Design review of an antibody Fv against a DUF4160 domain-containing protein

The starting design was an antibody Fv seated across a helix of its target, a DUF4160 domain-containing protein from the Terrabacteria group. All structures and binding effects described here were computed, not measured.

Target: MPVIDRFGPYRFFFYANENIGSGEPPHVHVTSADGWAVFWLDPVRLRHSEGYTAAEVARIRRIVVVRRTELRRRWDEFFHRPPSQ

Starting design: VH: EVQLVESGGALVQPGRSLRLSCAASGFTDDDDFMHWVRQAPGKGLEWVSGIIPGGEIKGYADSVKGRFTISRDNAKNSLYLQVNSLRAEDTALYYCVKEEVEILSGGYRQTIYDYWGQGTLVTVSS VL: DIVMTQFPLSLPVTPGEPASISCRSSQSLLEIDGGIDLDWYLQKPGQSPQLLIYLNSIRASGVPDRFSGSGSGTDFTLKISRVEAEDVGVYYCMQMDKSVTFGQGTRLEIK

Computed backbone of the complex, before any changes:
């Protein structure tokens, strides 16, 4: 699993094989020592979370919202897609 | 327009229980993080509890842990706080808070916005 | 829990002048690329609180650009470049880690 970005304790990544085969909408995985979360990017919505408190999930969502444009650009590059407008 | 209306606050004796409710209107999105924040008369803000959109992850301030239970019913756009074993220090105006992602510029930009209700007053007096 | 301490607790200002409100955390807040998870709220007289700044430096929708947030580590500041009458109220800082804690508030008043 290639790490596409890192913020403090958080690592952001995409699953290559899952997304190629599924055609799923853009999303990002976030992990740290304390847990794991998955967010859709269009719009940013919580998909799944384990190990985090409600406050931590809200905090991570704020990070994903602020970084959404960059994460979408990285998604398009990673999966060789034209940028979404 | 988004509105949050709290209810269920009352004057009660110590040791009693109440159920606080928050009805949300004007929403079309169910991916909302919701919280209860309280404010004792003449005092500052205190976070009480929070809940994620799915409802399966909940958080509580240490001062209320074990006595308060947060829940939500997304079909009714409602947030609840069961407040048990009430103490004098629980006297406060209880706000319902909803944090959501606001979509701007035709979807290009997304930002955080919050909504607060007007509060429901809980008074615990012997 | 992280304790948030604000100062001053009361801040009388002359309209048109700048104002500065400080918030100190009991331990370093985690730095996240794009900000530090610290919020500022305003509660105007007789109103519910409203979000002004999140992630230390990002203005919430509709917040005028005379409001700005900055800081790192344990020391954070909200600045108002030119105070207006509508800015009167109580300002709170808030941190969001494993739990949520507010500062005790700073009352801004027109003198």
């Amino acid at each position: 699993m290639p790490v596409i970005d890192r913020f403090g304790p958080y690592r952001f990544f995409f699953y290559a094989n899952e997304n190629i085969g599924s055609g799923e909408p853009p999303h990002v995985h976030v992990t740290s020592a304390d847990g794991w979360a998955v967010f859709w990017l269009d719009p940013v919505r919580l998909r799944h979370s384990e190990g985090y408190t409600a406050a931590e999930v809200a905090r991570i969502r704020r990070i994903v919202v602020v970084r959404r444009t960059e994460l979408r650009r990285r998604w398009d590059e990673f999966f060789h897609r034209p940028p979404s407008q | 327009e988004v509105q949050l209306v709290e209810s269920g606050g009352a004057l009660v004796q110590p040791g009693r229980s109440l159920r606080l409710s928050c009805a949300a209107s004007g929403f079309t999105d169910d991916d909302d993080f919701m919280h209860w924040v309280r404010q004792a008369p003449g005092k500052g803000l205190e976070w009480v509890s929070g809940i994620i959109p799915g409802g399966e992850i909940k958080g509580y301030a240490d001062s209320v842990k074990g006595r308060f239970t947060i829940s939500r019913d997304n079909a009714k756009n409602s947030l609840y706080l069961q407040v048990n074993s009430l103490r004098a220090e629980d006297t406060a105006l209880y706000y319902c808070v909803k944090e959501e992602v606001e979509i701007l510029s035709g979807g290009y930009r997304q930002t955080i916005y919050d909504y607060w209700g007007q509060g429901t007053l809980v008074t615990v007096s012997s | 829990d992280i304790v948030m301490t604000q100062f001053p607790l009361s801040l009388p200002v002359t309209p048109g002048e700048p104002a500065s409100i400080s918030c100190r955390s009991s331990q370093s807040l985690l730095e996240i690329d794009g900000g530090i998870d610290l919020d500022w709220y305003l509660q105007k007289p007789g109103q519910s609180p409203q979000l002004l700044i999140y992630l230390n430096s990002i203005r919430a929708s509709g917040v005028p650009d005379r409001f700005s947030g900055s800081g790192s580590g344990t020391d954070f500041t909200l600045k108002i470049s030119r105070v207006e009458a509508e800015d009167v109220g109580v300002y709170y800082c808030m941190q969001m880690d494993k739990s949520v804690t507010f500062g005790q508030g700073t009352r801004l008043e027109i003198k």

Numbering runs sequentially along each chain and follows no antibody scheme. The target helix, A54 to T69, presented arginines among nonpolar residues. Heavy-chain E99 and light-chain D37 and D39 formed salt bridges with its R62, while heavy-chain F33, I52 and V101 covered the nonpolar surface. At the edges, the light-chain CDR-L1 loop reached target F7, and light-chain K98 paired with target D34 and E56.

Step 1. For heavy-chain E99→D with light-chain D39→N, the predicted binding verdict was strongly unfavorable. Both original acids had paired with target R62, and E99 also with R61. The variant could not be placed reliably on the target. Shortening one acid and neutralizing the other probably undermined the charge pairing, though their effects were not separated. The starting design stayed.

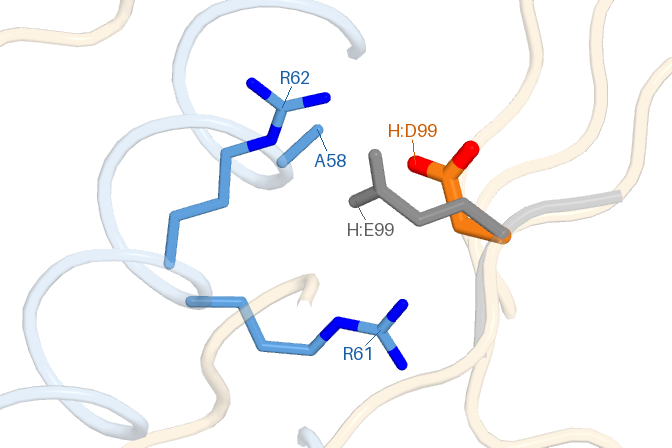
Heavy-chain E99→D laid onto the earlier pose near target A58, R61 and R62, with the old side chain gray, the new one orange and target residues blue. These views use one predicted model apiece and draw its polar contacts as dashes; the text counts only contacts that most of the models share.

Step 2. Had heavy-chain G54→K and light-chain M96→L been adopted, the target would have been held about as tightly, by prediction. The lysine only grazed target R47. The leucine kept methionine's contact with target A58 and traded A55 for R59 and R62, apparently an even exchange. Neither replacement was kept.

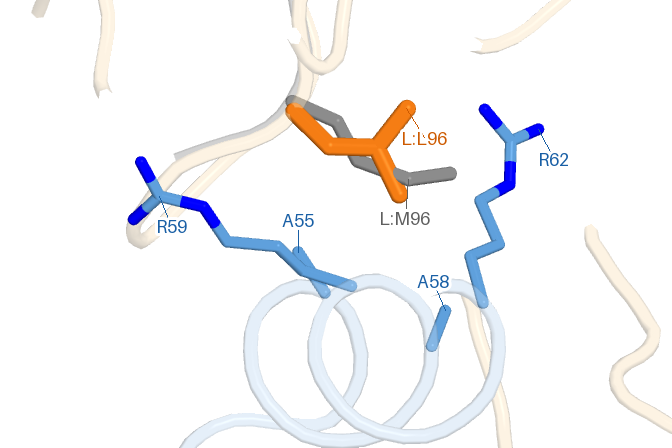
Light-chain M96→L beside target A55, A58, R59 and R62.

Step 3. Judged against the best design so far, the variant with light-chain L30→F and D39→P had a far looser predicted hold. L30 had rested on target P9 and D39 had paired with R62, but no dependable pose emerged for their replacements. Proline removes the charge and constrains the backbone, while phenylalanine needs more room, so either could have been responsible. Both were dropped.

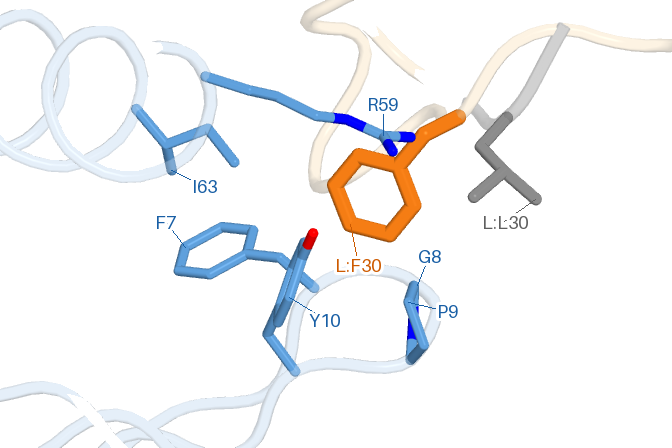
Light-chain L30→F laid onto the earlier pose near target F7, P9, Y10 and R59.

Step 4. Carrying heavy-chain D29→E and G55→L, the binder was predicted to attach more firmly. D29 had scarcely reached target R45, whereas glutamate, one carbon longer, lay against it and formed a salt bridge. Leucine covered target L46, H48 and S49, where glycine had made no lasting contact. Nearby, heavy-chain D32 gained a salt bridge to target R61, while heavy-chain F33 and I52 lost some packing. Either replacement may have helped by reaching the target strand, and the variant became the best design so far.

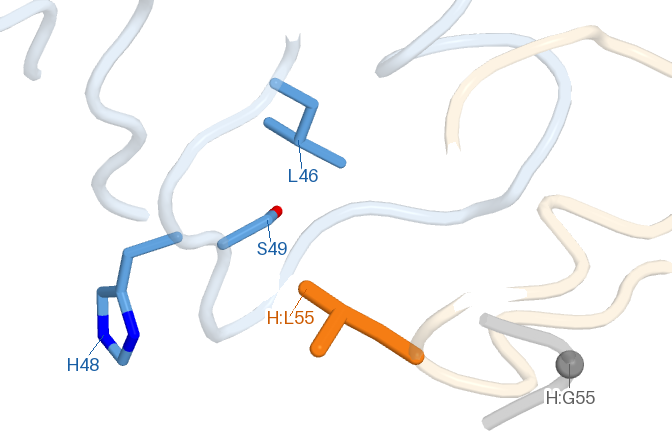
Heavy-chain G55→L beside target L46, H48 and S49, with the old binder laid onto the new pose.

Step 5. With heavy-chain I52→F and V101→D, predicted affinity decreased. Phenylalanine added target L46, A58 and R61 to isoleucine's contacts with A54 and V57. Aspartate stayed against target V65 and turned valine's contact with R61 into a salt bridge. However, heavy-chain E29 lost its salt bridge to target R45, and heavy-chain D31 its hydrogen bond to the L46 backbone. Those losses, or the cost of a charge beside nonpolar V65, may have outweighed the gains. The pair was discarded.

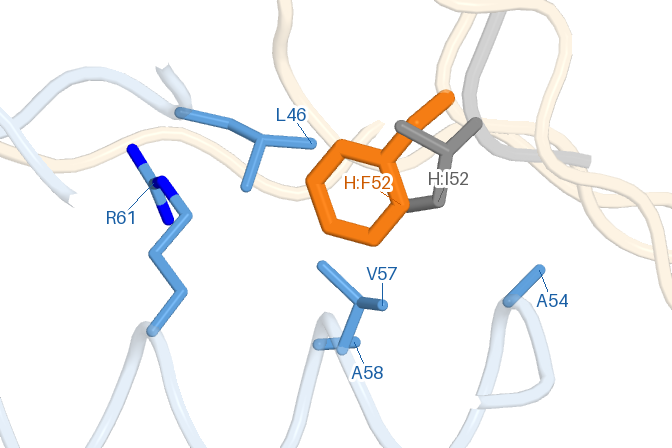
Heavy-chain I52→F among target L46, A54, V57, A58 and R61.

Step 6. For light-chain E31→Q and D33→G, the computed verdict was neutral. Position 31 only skimmed the target near G8 in either form. Glycine gave up aspartate's packing against target F7 and R67 and its salt bridge to R67, which suggested that this peripheral charge pair was dispensable. Neither replacement was retained.

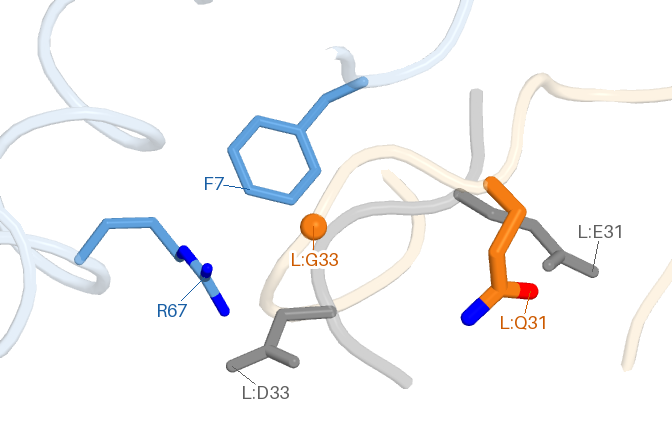
Light-chain D33→G and E31→Q near target F7 and R67.

Step 7. With light-chain I32→Y and S99→Q in place, the target was expected to be held more tightly. Isoleucine had by now been resting on target I63, and the broader tyrosine ring spanned F7, I63 and V66. Position 99 hardly met target A55 before or after, making tyrosine the likelier contributor, although it was not tested alone. Heavy-chain K58 gained a backbone hydrogen bond to target A54, while a few other heavy-chain contacts lapsed. Both replacements went forward.

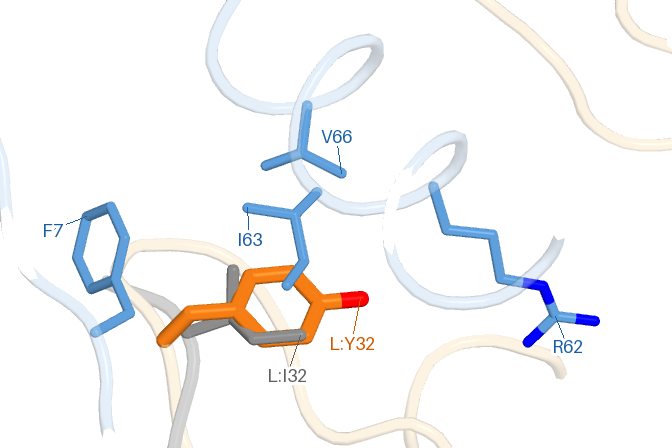
Light-chain I32→Y beside target F7, R62, I63 and V66.

Step 8. Against the best design so far, the heavy-chain S105→T and Q110→F variant had a firmer modelled hold. Position 105 made no consistent contact in either form. Glutamine had lain against target V65, and phenylalanine covered both V65 and V66. A nonpolar ring over two valines plausibly explained the gain, though a contribution from threonine could not be excluded. Both were carried forward.

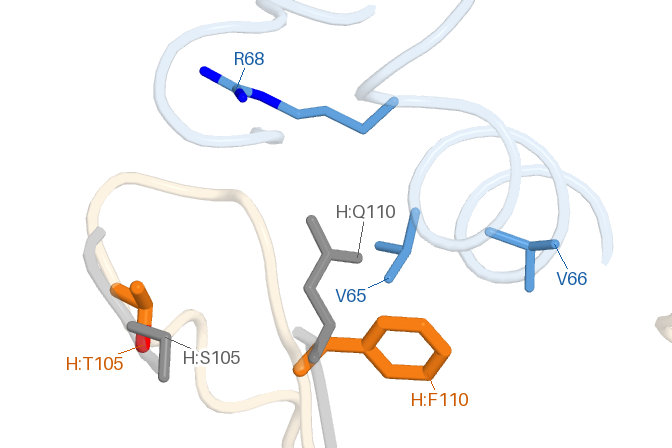
Heavy-chain Q110→F and S105→T with target V65, V66 and R68.

Step 9. Carrying light-chain D37→N and D97→L, the binder was predicted to attach less firmly. Asparagine touched target R59 and R62 but offered R62 a hydrogen bond in place of a salt bridge. Leucine lay against R59, and the backbone hydrogen bond from position 97 to target E56 disappeared. Removing two negative charges beside these arginines probably cost more than the packing returned. Both aspartates stayed.

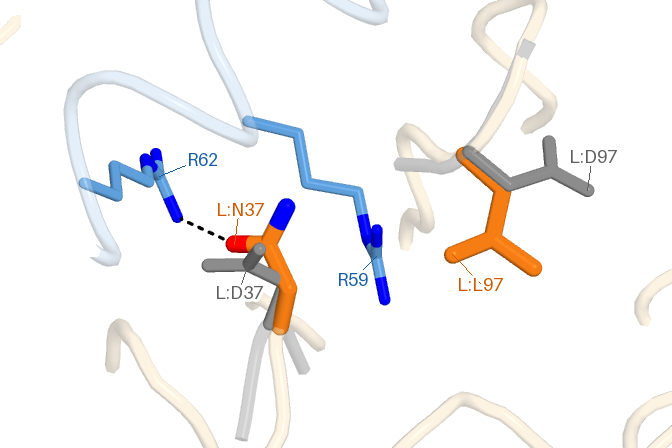
Light-chain D97→L and D37→N near target R59 and R62.

Step 10. With heavy-chain V101→L and I103→L, computed affinity was roughly maintained. Position 101 touched target R61 and V65 as before, and position 103 extended from V65 to P43 and V44. These similar aliphatic side chains seemed interchangeable despite the wider contact, and neither was kept.

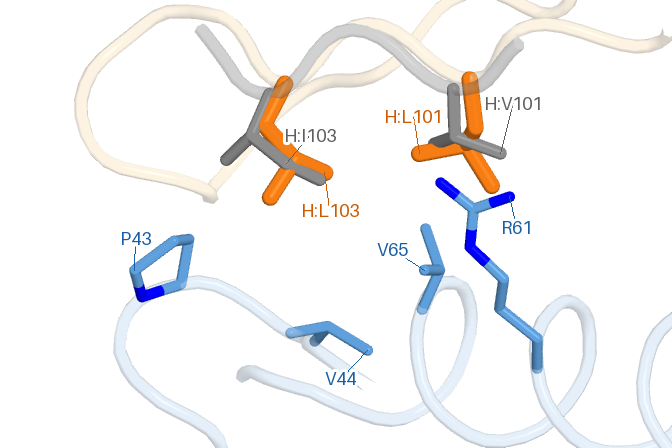
Heavy-chain I103→L and V101→L beside target P43, V44, R61 and V65.

Step 11. For heavy-chain K58→Y with light-chain L30→F, the predicted verdict was strongly unfavorable. K58 had made a backbone hydrogen bond with target A54, and L30 had nestled among target F7, Y10 and R59. The variant had no trustworthy pose. Its resemblance to step 3 suggested that phenylalanine fitted poorly at position 30, but a second replacement clouded both cases. The pair was rejected.

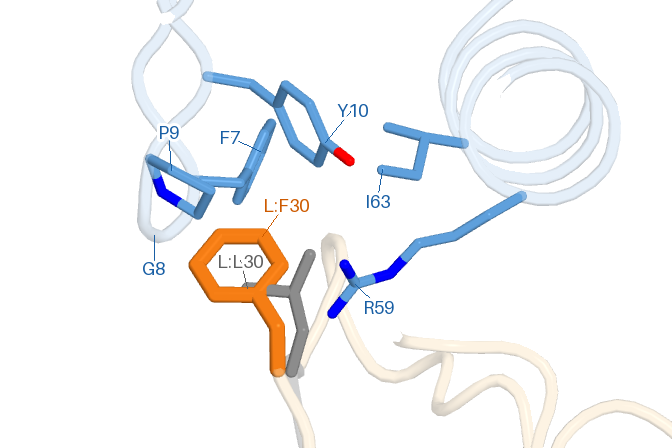
Light-chain L30→F laid onto the earlier pose among target F7, Y10, R59 and I63.

Step 12. Had heavy-chain G59→V and light-chain L30→A been adopted, the predicted hold would have been much weaker. Glycine had only brushed target A54, and the variant's placement was too uncertain to show new contacts. Alanine may have left a gap against target F7, Y10 and R59, or valine may have crowded a site suited to glycine. Neither went forward.

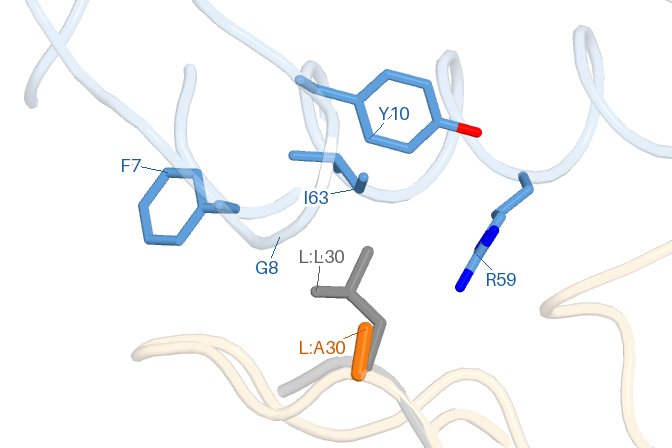
Light-chain L30→A laid onto the earlier pose among target F7, Y10, R59 and I63.

Step 13. Compared with the best design so far, heavy-chain I103→L with light-chain G35→L gave a modelled hold neither clearly firmer nor looser. L103 added target V44 to the existing V65 contact, and L35 reached target V66 where glycine had no steady partner. Heavy-chain E29 and D31 meanwhile lost contacts involving target R45, L46 and R61, perhaps cancelling the gains. The pair was set aside.

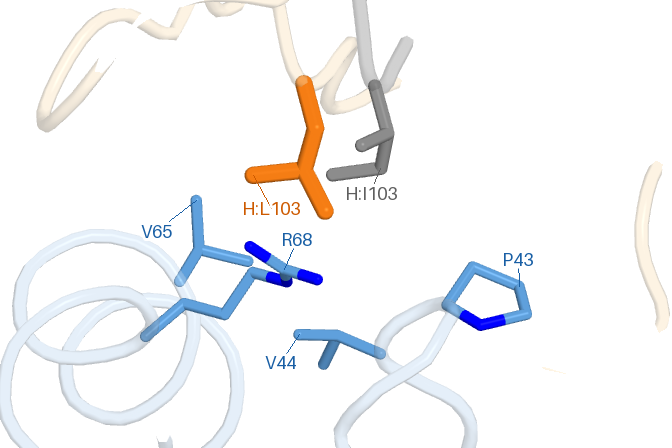
Heavy-chain I103→L near target P43, V44, V65 and R68.

Step 14. Carrying heavy-chain I51→Y and G106→L, the binder was expected to attach with about equal firmness. Position 51 remained at the fringe of target A54, and position 106 lost its faint contact with target R68. Neither seemed to bear much of the interface, and contacts elsewhere shifted both ways. Neither replacement was kept.

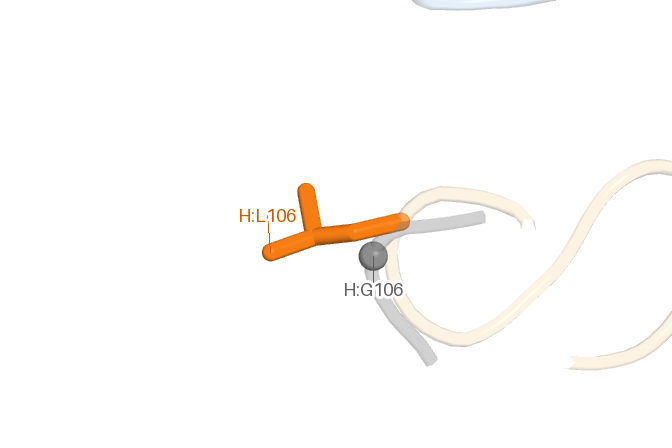
Heavy-chain G106→L, with no target residue close enough to be drawn.

Step 15. With heavy-chain I51→L and light-chain Y32→F, predicted affinity was essentially unchanged. Position 51 again only grazed target A54. Phenylalanine covered target F7, I63 and V66 just as tyrosine had, suggesting that the ring mattered more than its hydroxyl. The best design so far stood.

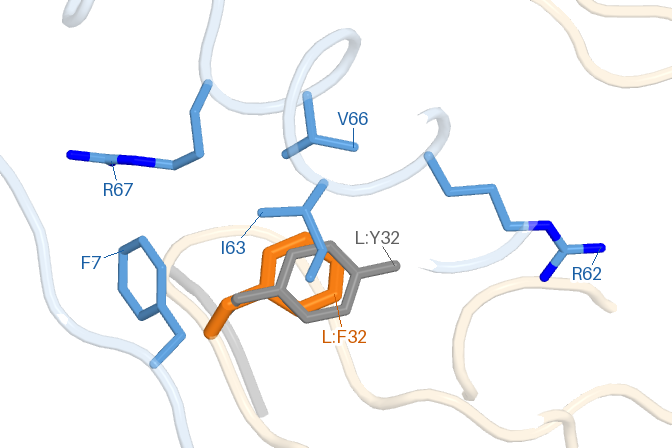
Light-chain Y32→F beside target F7, I63 and V66.

Step 16. For heavy-chain K58→E with light-chain K98→N, the computed verdict was strongly unfavorable. K58's backbone bond to target A54 vanished, as did K98's salt bridge to target D34 and backbone hydrogen bond to T53. Neither new residue engaged the target, and heavy-chain D31 lost its contacts with target R45 and L46. Making the binder more negative near an acidic target residue may have disturbed the wider fit. Both lysines stayed.

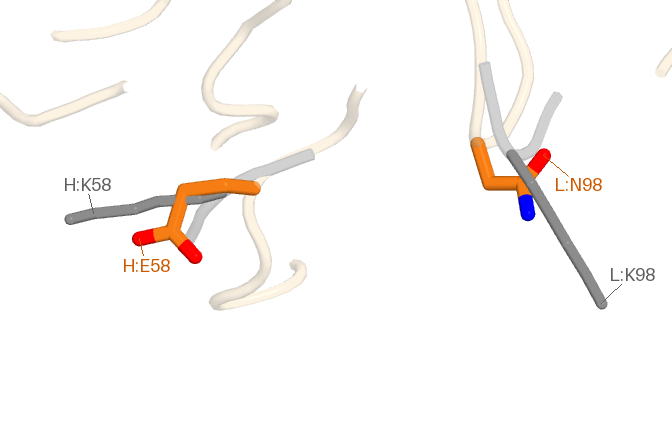
Light-chain K98→N and heavy-chain K58→E, with the old binder laid onto the new pose and no target residue close enough to be drawn.

Step 17. Had light-chain D33→Y and D37→E been adopted, the target would have been held far more weakly, by prediction. Tyrosine lay against target F7 and R67 without aspartate's salt bridge to R67. Glutamate kept the bridge to target R62 and added contact with R59, while light-chain D97 lost its backbone bond to target E56. These contacts did not explain so large a drop, particularly as losing the R67 bridge had been tolerated in step 6. Both replacements were dropped.

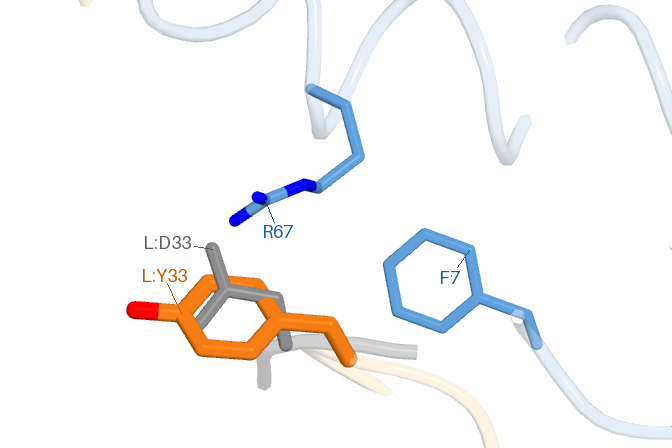
Light-chain D33→Y beside target F7 and R67.

The best design overall came from step 8 and was predicted to bind far better than the start, with a confidently modelled interface. It carried heavy-chain D29→E, G55→L, S105→T and Q110→F, and light-chain I32→Y and S99→Q.

Final design: VH: EVQLVESGGALVQPGRSLRLSCAASGFTEDDDFMHWVRQAPGKGLEWVSGIIPGLEIKGYADSVKGRFTISRDNAKNSLYLQVNSLRAEDTALYYCVKEEVEILTGGYRFTIYDYWGQGTLVTVSS VL: DIVMTQFPLSLPVTPGEPASISCRSSQSLLEYDGGIDLDWYLQKPGQSPQLLIYLNSIRASGVPDRFSGSGSGTDFTLKISRVEAEDVGVYYCMQMDKQVTFGQGTRLEIK

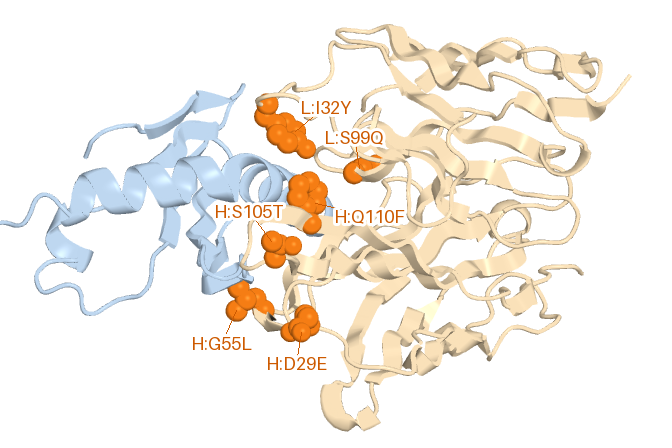
The whole final complex, with the target pale blue, the binder pale orange and side chains that differ from the start as orange spheres.

Because replacements came in pairs, preferences at single positions remained inferences. The predictions favored acids facing the target's arginines: heavy-chain E99 and light-chain D37 and D39 around R62, heavy-chain D31 and D32 at R61, and heavy-chain E29 at R45. Around these they favored aromatic rings at light-chain 32, over target F7, I63 and V66, and at heavy-chain 110, over V65 and V66. Leucine suited heavy-chain 55, against target L46 and H48, and light-chain 30, against target F7, Y10 and R59. Light-chain K98 supplied a positive partner for target D34, and heavy-chain K58 a backbone bond to target A54.

The predictions disfavored variants that neutralized or resized the acids around target R62, swapped light-chain L30 for a much larger or smaller residue, or removed those lysines. They also disfavored added bulk at heavy-chain 52 combined with a charge at heavy-chain 101. Extra contacts alone did not ensure better predicted binding, which came when coverage widened and the acids around target R62 stayed intact.